# Nanobody variants against ribonuclease VapC

The surface this nanobody covers on ribonuclease VapC from Eubacteriales is made of helices and the loops next to them. It combines a hydrophobic patch with polar and charged side chains, several of them acidic. All structures and binding effects described here are model predictions, and experiments might show something different.

Target sequence: MRSNGFLLDTTLLIDFLRGREEAVAMLNGLVEEGPLACCPVTVAELFSGAGPDELHRIEELFDALVYHPIDYRTARRAGLYRRDYQRKGITLSISDTLIAAVAVENSLTFLTKNVRHFPMPELAVIEYS

Starting nanobody: EVQLVESGGGLVQPGGSLRLSCAASGFNFQGQYWIGWVRRAPGKGEELVARIITHNGKTYYADSVKGRFTISADISKNTAYLQMNSLRVEDTAVYYCARSNVLKYSVEDVDIWGQGTLVTVSS

Predicted complex (target, then binder):
């Protein structure tokens, strides 16, 4: 198996919390296939955008997800991603490189609409619309 | 073939304790599920009193039972437990073990039900 689960991007989680049909259907399908995961970047982004009535639901959502922290090795990989791609003329944000590094270090499949932000060949990425 | 089998109900005096067990079979106990208890008192609707997410041990309790009931799981036995302390007459109900996926949190979302075990709290 190439994946220990699915790392979910912030947009997908927001859409799920707000009941958008496509996100709800996608997550309910994925939960049957394997663990659903998050990382510190996604946690911080979701809470930073939370409305007054969303905090409790966000806590409950993250309680159901598998949390993957960023250790030194993961942070190092993220920095090297940014450096190496900069040498190729591709500027990646530190946030996207941290997400990619979490996914690679933990063998997760990353779901995103922004595939162009994740050019790493060793990263398993699924684009969703 | 998927089954939840409850045990441990009975008669107890107010202030007493009982421990319910729910033995699970036919599915991956540490999959993406929660296991919990729904109770139904005579003439009343269903209340999800406690649930545990089996893969990480996170727990939730209805306000009516917080501080008195404790849910736990023994992975090696595929069994969940509900320790019910400081029981009150209003805790009298049939208690059903229940399962659903981790993204769902209400009684309407339960996909597997046990047969129920009666708890009576009475002097």
């Amino acid at each position: 198996m190439r994946s220990n689960g699915f790392l979910l991007d912030t947009t997908l989680l927001i859409d799920f919390l707000r009941g958008r049909e496509e996100a709800v259907a996608m997550l309910n399908g994925l939960v049957e296939e394997g663990p659903l995961a998050c990382c510190p970047v996604t946690v911080a982004e979701l809470f930073s955008g939370a409305g007054p009535d969303e905090l409790h639901r966000i806590e409950e959502l993250f309680d159901a997800l598998v949390y993957h922290p960023i250790d030194y090795r993961t942070a190092r990989r993220a920095g090297l991603y940014r450096r190496d791609y900069q040498r190729k003329g591709i500027t990646l944000s530190i946030s996207d490189t941290l997400i990619a590094a979490v996914a690679v270090e933990n063998s997760l499949t990353f779901l995103t609409k922004n595939v162009r932000h994740f050019p790493m060949p060793e990263l398993a990425v699924i684009e969703y619309s | 073939e998927v089954q939840l089998v409850e045990s441990g109900g009975g008669l107890v005096q107010p202030g007493g304790s009982l421990r319910l067990s729910c033995a699970a079979s036919g599915f991956n106990f540490q999959g993406q599920y929660w296991i919990g208890w729904v109770r139904r008192a005579p003439g009343k609707g269903e209340e999800l009193v406690a649930r545990i997410i089996t893969h990480n041990g996170k727990t939730y309790y209805a306000d009516s039972v917080k501080g008195r009931f404790t849910i736990s799981a023994d992975i090696s036995k595929n069994t969940a437990y509900l320790q019910m302390n400081s029981l009150r007459v209003e805790d009298t109900a049939v208690y059903y073990c229940a399962r659903s996926n981790v993204l769902k949190y209400s009684v309407e979302d339960v996909d597997i039900w046990g047969q129920g075990t009666l708890v009576t709290v009475s002097s």

Residues are numbered sequentially along each chain, not by an antibody scheme. All three of the binder's recognition loops, the CDRs, reach the target. In CDR1, Gln32 rests on target Val31 and Pro35. In CDR2, Asn56 hydrogen-bonds to the backbone of target Asp63, and Lys58 lies against the same residue. In CDR3, Asn101 touches target Val31, Val102 touches target Ala64, and Leu103 sits among target Phe16, Leu27, Asn28, Val31 and Leu36. Each variant makes one edit to the current lead, which at first is this starting binder.

1. Val102Ala, in CDR3, is predicted to be damaging. Alanine still touches target Ala64, but binder Leu103 loses target Asn28, Val31 and Leu36, while binder Gln32 gains contacts with target Leu36 and the Ala64 backbone. Valine may help hold its neighbor in place.

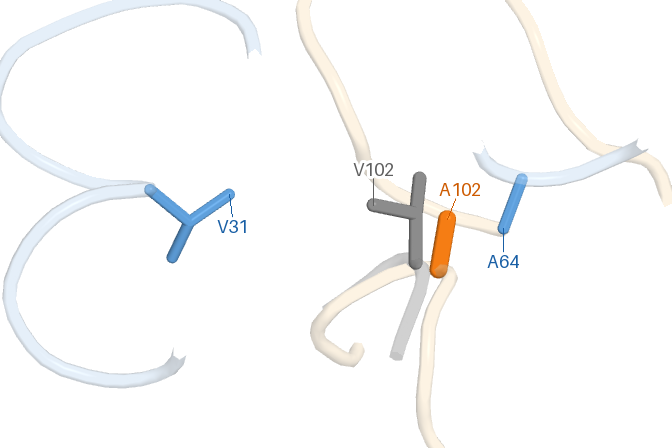
Val102Ala beside target Val31 and Ala64, with the old side chain gray, the new one orange and target residues blue. The close-ups each come from a single predicted structure, whose polar contacts are dashed; the text goes by what most predictions agree on, which may be fewer bonds.

2. Leu103Phe, in CDR3, is computed to be strongly unfavorable. Leucine nestles into the hydrophobic patch, whereas with phenylalanine the binder cannot be placed reliably. The ring is also hydrophobic, so its size or rigid shape is the likely problem.

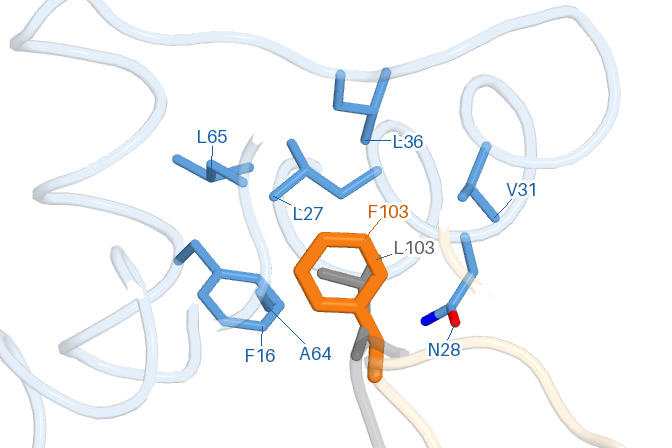
Leu103Phe among target Phe16, Leu27, Asn28, Val31, Leu36, Ala64 and Leu65.

3. For Leu103Val, the predicted effect is strongly negative. No dependable binding geometry emerges, so there are no new contacts to inspect. Valine is shorter and branches nearer the backbone, and it may not span the patch that leucine covers.

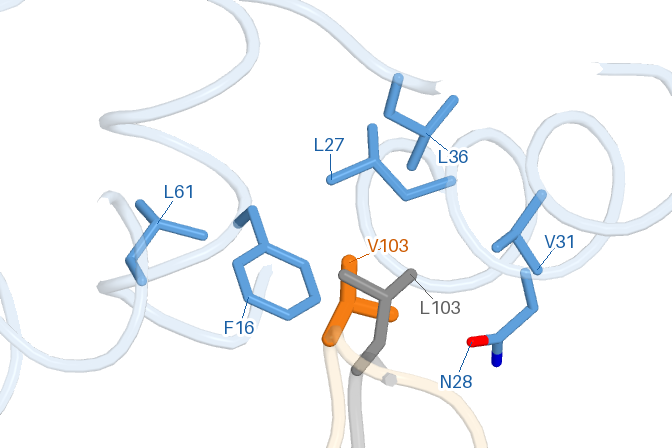
Leu103Val with target Phe16, Leu27, Asn28, Val31, Leu36 and Leu61.

4. Val110Ile, in CDR3, is predicted to be tolerated, leaving the design about level with the current lead. Neither side chain makes lasting contact with the target, which probably explains the indifference. The edit is not kept.

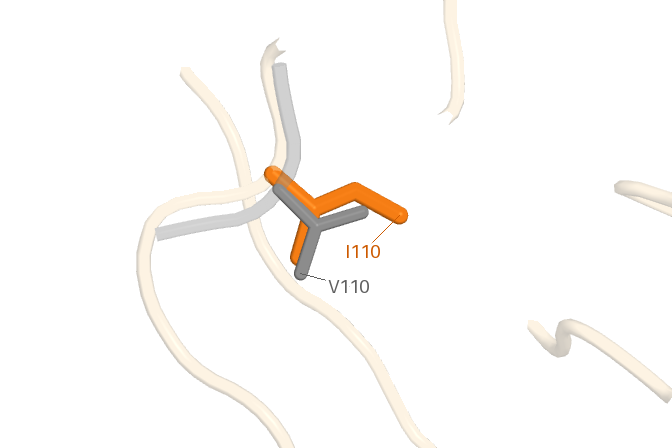
Val110Ile, with no target residue close enough to draw.

5. Tyr105Arg, in CDR3, is predicted to be advantageous, and this variant becomes the current lead. Tyrosine has no stable partner on the target, but arginine forms a salt bridge with target Glu60. Its long, positively charged side chain appears to put an idle position to work.

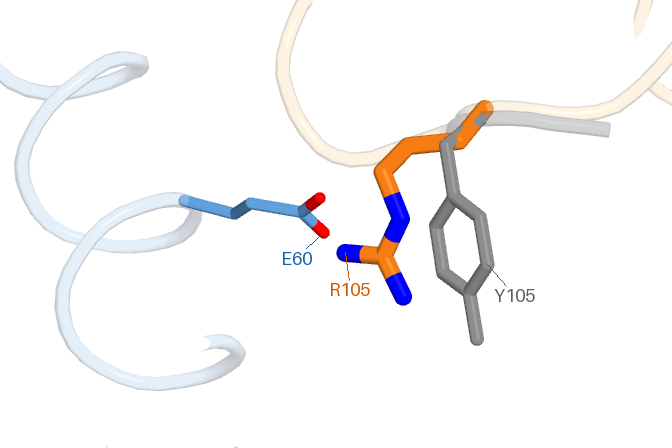
Tyr105Arg beside target Glu60.

6. Val102Tyr is computed to be highly unfavorable. Valine sits against target Ala64, and tyrosine leaves the complex without a trustworthy arrangement, perhaps because the ring has no room. Together with the alanine result, this suggests a site suited to a medium-sized side chain.

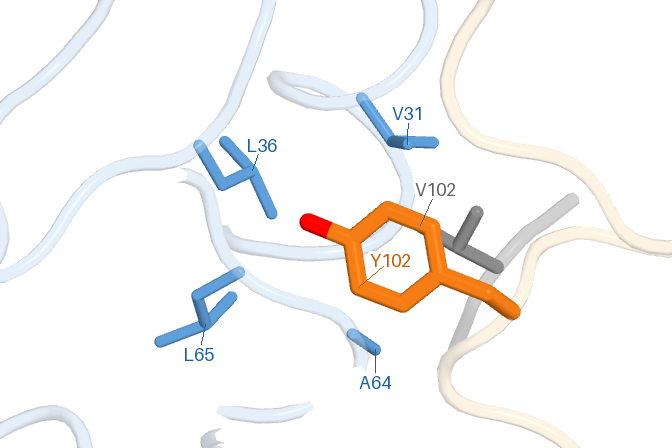
Val102Tyr near target Val31, Leu36, Ala64 and Leu65.

7. Leu103Phe, now made in the lead carrying Arg105, is again predicted to be severely damaging. Leucine's packing once more gives way to an uncertain placement of the binder. The added salt bridge apparently cannot compensate for a poor fit here.

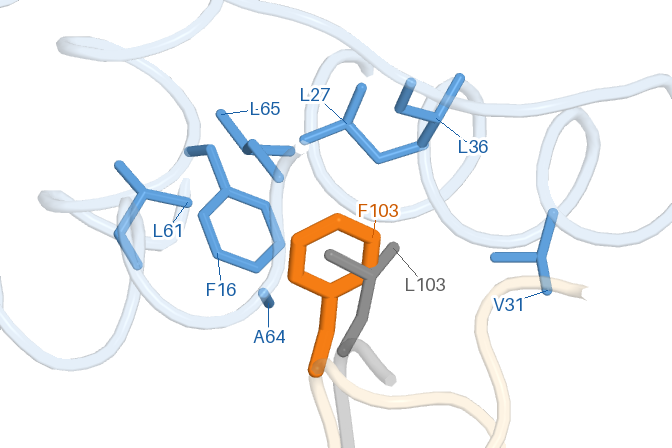
Leu103Phe with target Phe16, Leu27, Val31, Leu36, Leu61, Ala64 and Leu65.

8. Val110Ile, repeated alongside Arg105, has an essentially neutral predicted effect. Both residues again lack any persistent contact with the target, and the current lead keeps its valine.

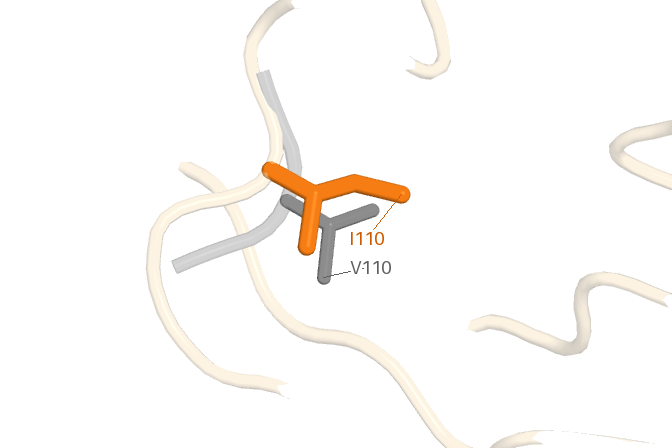
Val110Ile, with no target residue within drawing range.

9. Lys58His, in CDR2, is computed to be unfavorable. In the current lead, lysine both touches target Asp63 and forms a salt bridge with it. Histidine, shorter and mostly uncharged, keeps only the packing. Binder Tyr60 also loses its hydrogen bond to Asp63, and binder Leu103 loses target Asn28, so the cost may extend beyond the charge pair.

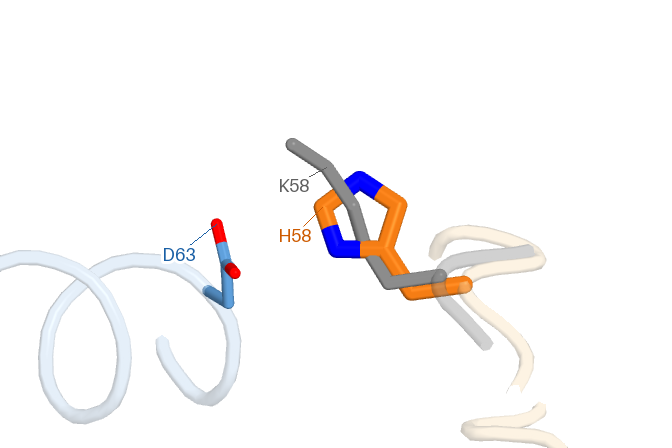
Lys58His next to target Asp63.

10. The predicted effect of Lys104Tyr, in CDR3, is negative. Lysine only grazes target Asn28, while tyrosine lies against it and forms a hydrogen bond. However, binder Leu103 loses its own contact with Asn28, so the new interaction may come at the neighbor's expense.

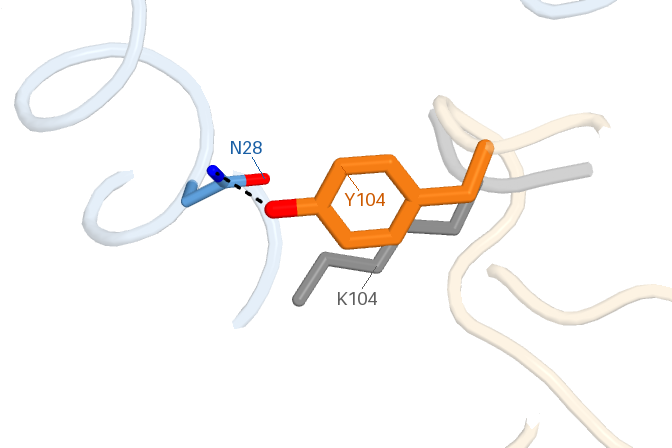
Lys104Tyr beside target Asn28.

11. Gln32Tyr, in CDR1, is predicted to be very damaging. Glutamine rests on target Val31 and Pro35, but the tyrosine variant has no convincing bound position. A rigid ring may fit this stretch of helix and loop less easily than a slim, flexible side chain.

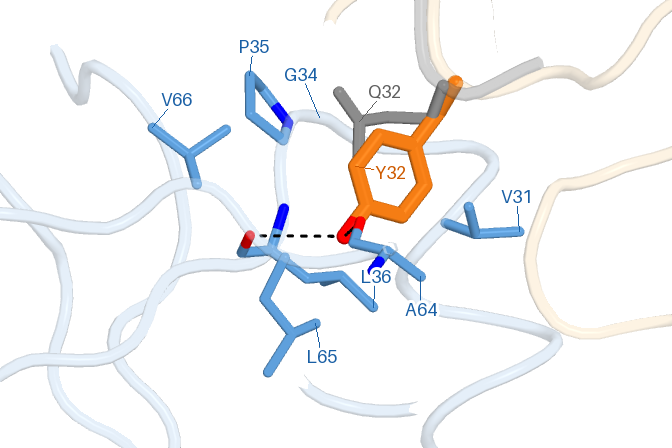
Gln32Tyr with target Val31, Gly34, Pro35, Leu36, Ala64, Leu65 and Val66.

12. Arg105Glu is computed to be unfavorable. The salt bridge with target Glu60 is replaced by two negative charges close together. The likely repulsion supports the view that positive charge is what makes arginine useful here.

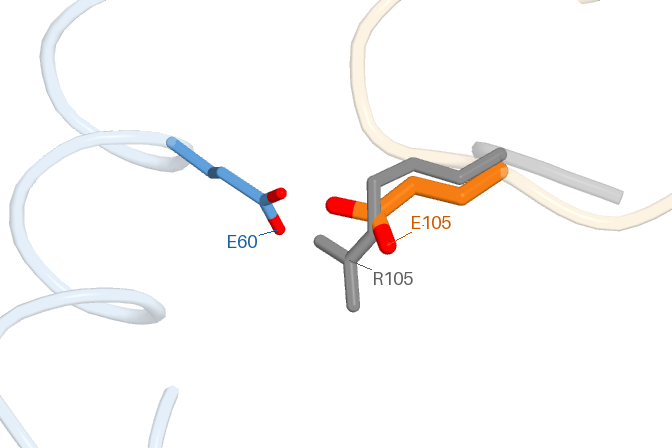
Arg105Glu next to target Glu60.

13. For His55Phe, in CDR2, the predicted effect is positive, and the edit joins Arg105 in the current lead. Histidine hydrogen-bonds to the backbone of target Ala64, whereas phenylalanine lies against target Leu65 and Val66. Covering these hydrophobic loop residues seems to be worth more than the lost bond.

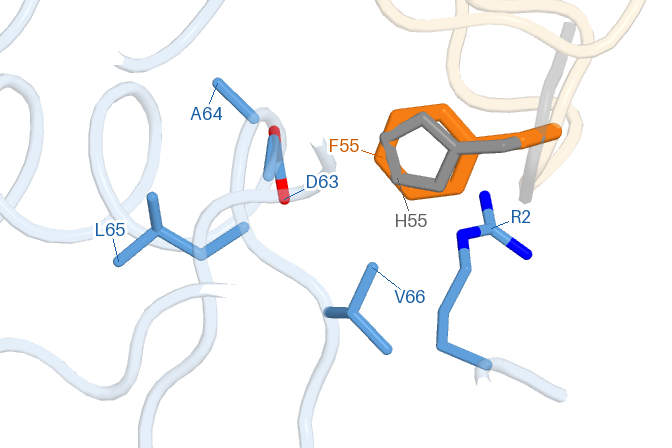
His55Phe with target Arg2, Asp63, Ala64, Leu65 and Val66.

14. Leu103Ile is computed to be strongly unfavorable. Isoleucine retains target Phe16, Leu27 and Asn28 but misses Val31 and Leu36. Binder Gln32 also leaves Val31 and gains hydrogen bonds to the backbone of target Leu36 and Ala64, while binder Phe55 picks up Ala64. Since leucine and isoleucine are isomers, the result points to shape, as the phenylalanine and valine variants also suggest.

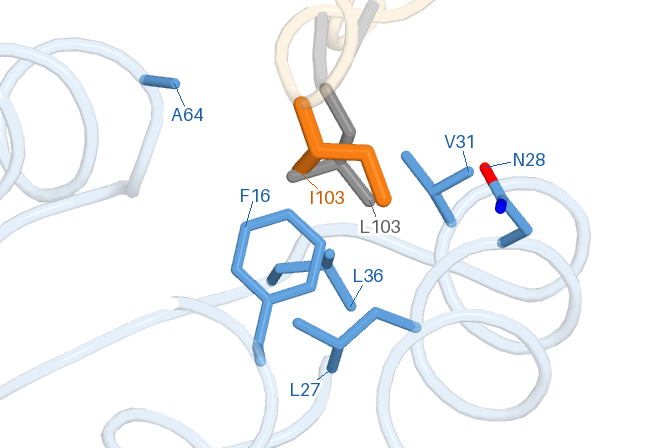
Leu103Ile among target Phe16, Leu27, Asn28, Val31, Leu36 and Ala64.

15. Asn101Tyr, in CDR3, is predicted to be damaging. In the current lead, asparagine hydrogen-bonds to target Asn28 and touches Val31. Tyrosine contacts target Val31 and Glu32 but lacks that bond. Binder Lys104 settles against Asn28, while binder Leu103 loses both Asn28 and Val31, hinting that the ring disturbs the loop's seating.

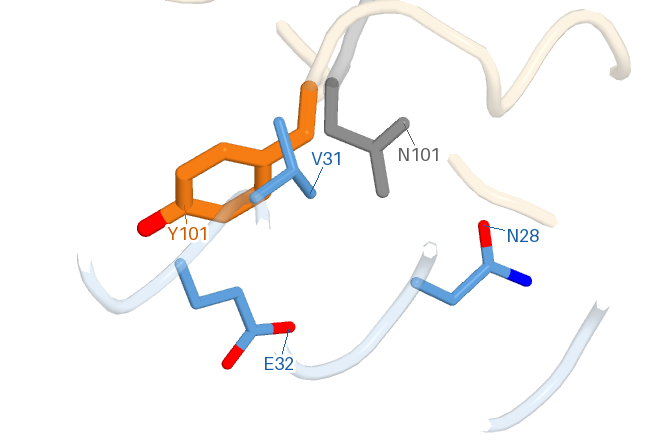
Asn101Tyr near target Asn28, Val31 and Glu32.

16. Asn101Trp has a strongly negative predicted effect. Tryptophan keeps the hydrogen bond to target Asn28 and spreads across Leu27, Asn28 and Val31. Yet binder Leu103 again loses Asn28 and Val31, and binder Gln32 trades Val31 for target Leu36 and the Ala64 backbone. Both aromatic edits at position 101 thus seem to compete with Leu103 for the same surface.

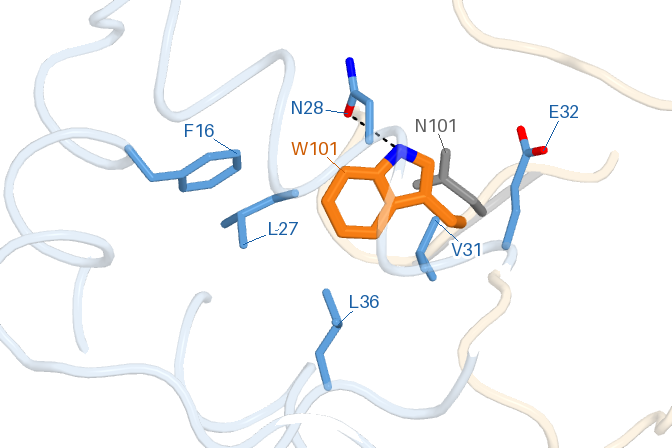
Asn101Trp with target Phe16, Leu27, Asn28, Val31, Glu32 and Leu36.

17. Lys104Gly is computed to be favorable and is carried into the current lead. Lysine only brushes target Asn28 and glycine makes no consistent contact, so the contacts do not explain the gain. Glycine may let the backbone relax around binder Leu103, which would also fit the poorer result with bulky tyrosine.

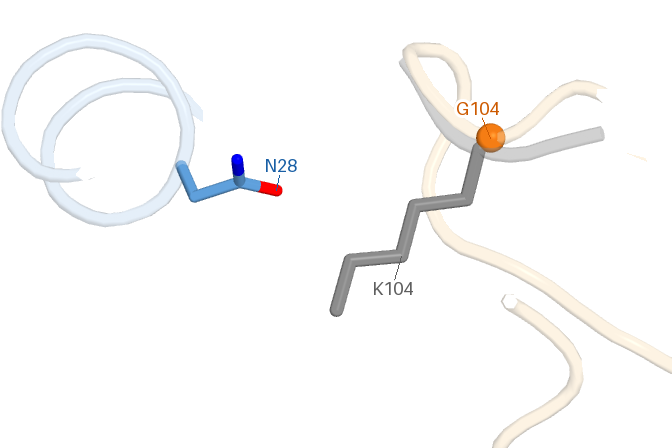
Lys104Gly near target Asn28.

The best design overall is variant 17, which combines Tyr105Arg, His55Phe and Lys104Gly. It is computed to be far more favorable than the start, although its interface is predicted with only moderate confidence.

Final nanobody: EVQLVESGGGLVQPGGSLRLSCAASGFNFQGQYWIGWVRRAPGKGEELVARIITFNGKTYYADSVKGRFTISADISKNTAYLQMNSLRVEDTAVYYCARSNVLGRSVEDVDIWGQGTLVTVSS

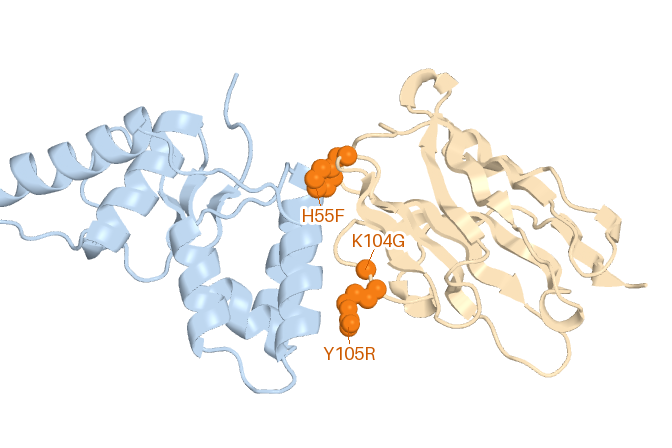
The whole final complex, with the target pale blue, the binder pale orange and side chains that differ from the start as orange spheres.

Against this target, the predictions favor a binder anchored by leucine at position 103, seated among target Phe16, Leu27, Asn28, Val31 and Leu36. Modest side chains suit its neighbors: asparagine at 101, valine at 102 and glycine at 104. Binder Gln32 covers target Val31 and Pro35, and a hydrophobic ring at 55 suits the target loop, where it touches Val66 in the final model.

For the acidic part of the surface, the predictions favor positive charges, with binder Lys58 paired to target Asp63 and binder Arg105 to target Glu60, even though Arg105 also lies against the like-charged target Arg57. Binder Asn56 and Tyr60 add hydrogen bonds to Asp63. The predictions argue against reshaping Leu103, shrinking Val102, removing the positive charge at 58 or 105, and placing large aromatics at 32, 101, 102 or 104, even where those rings make new contacts of their own.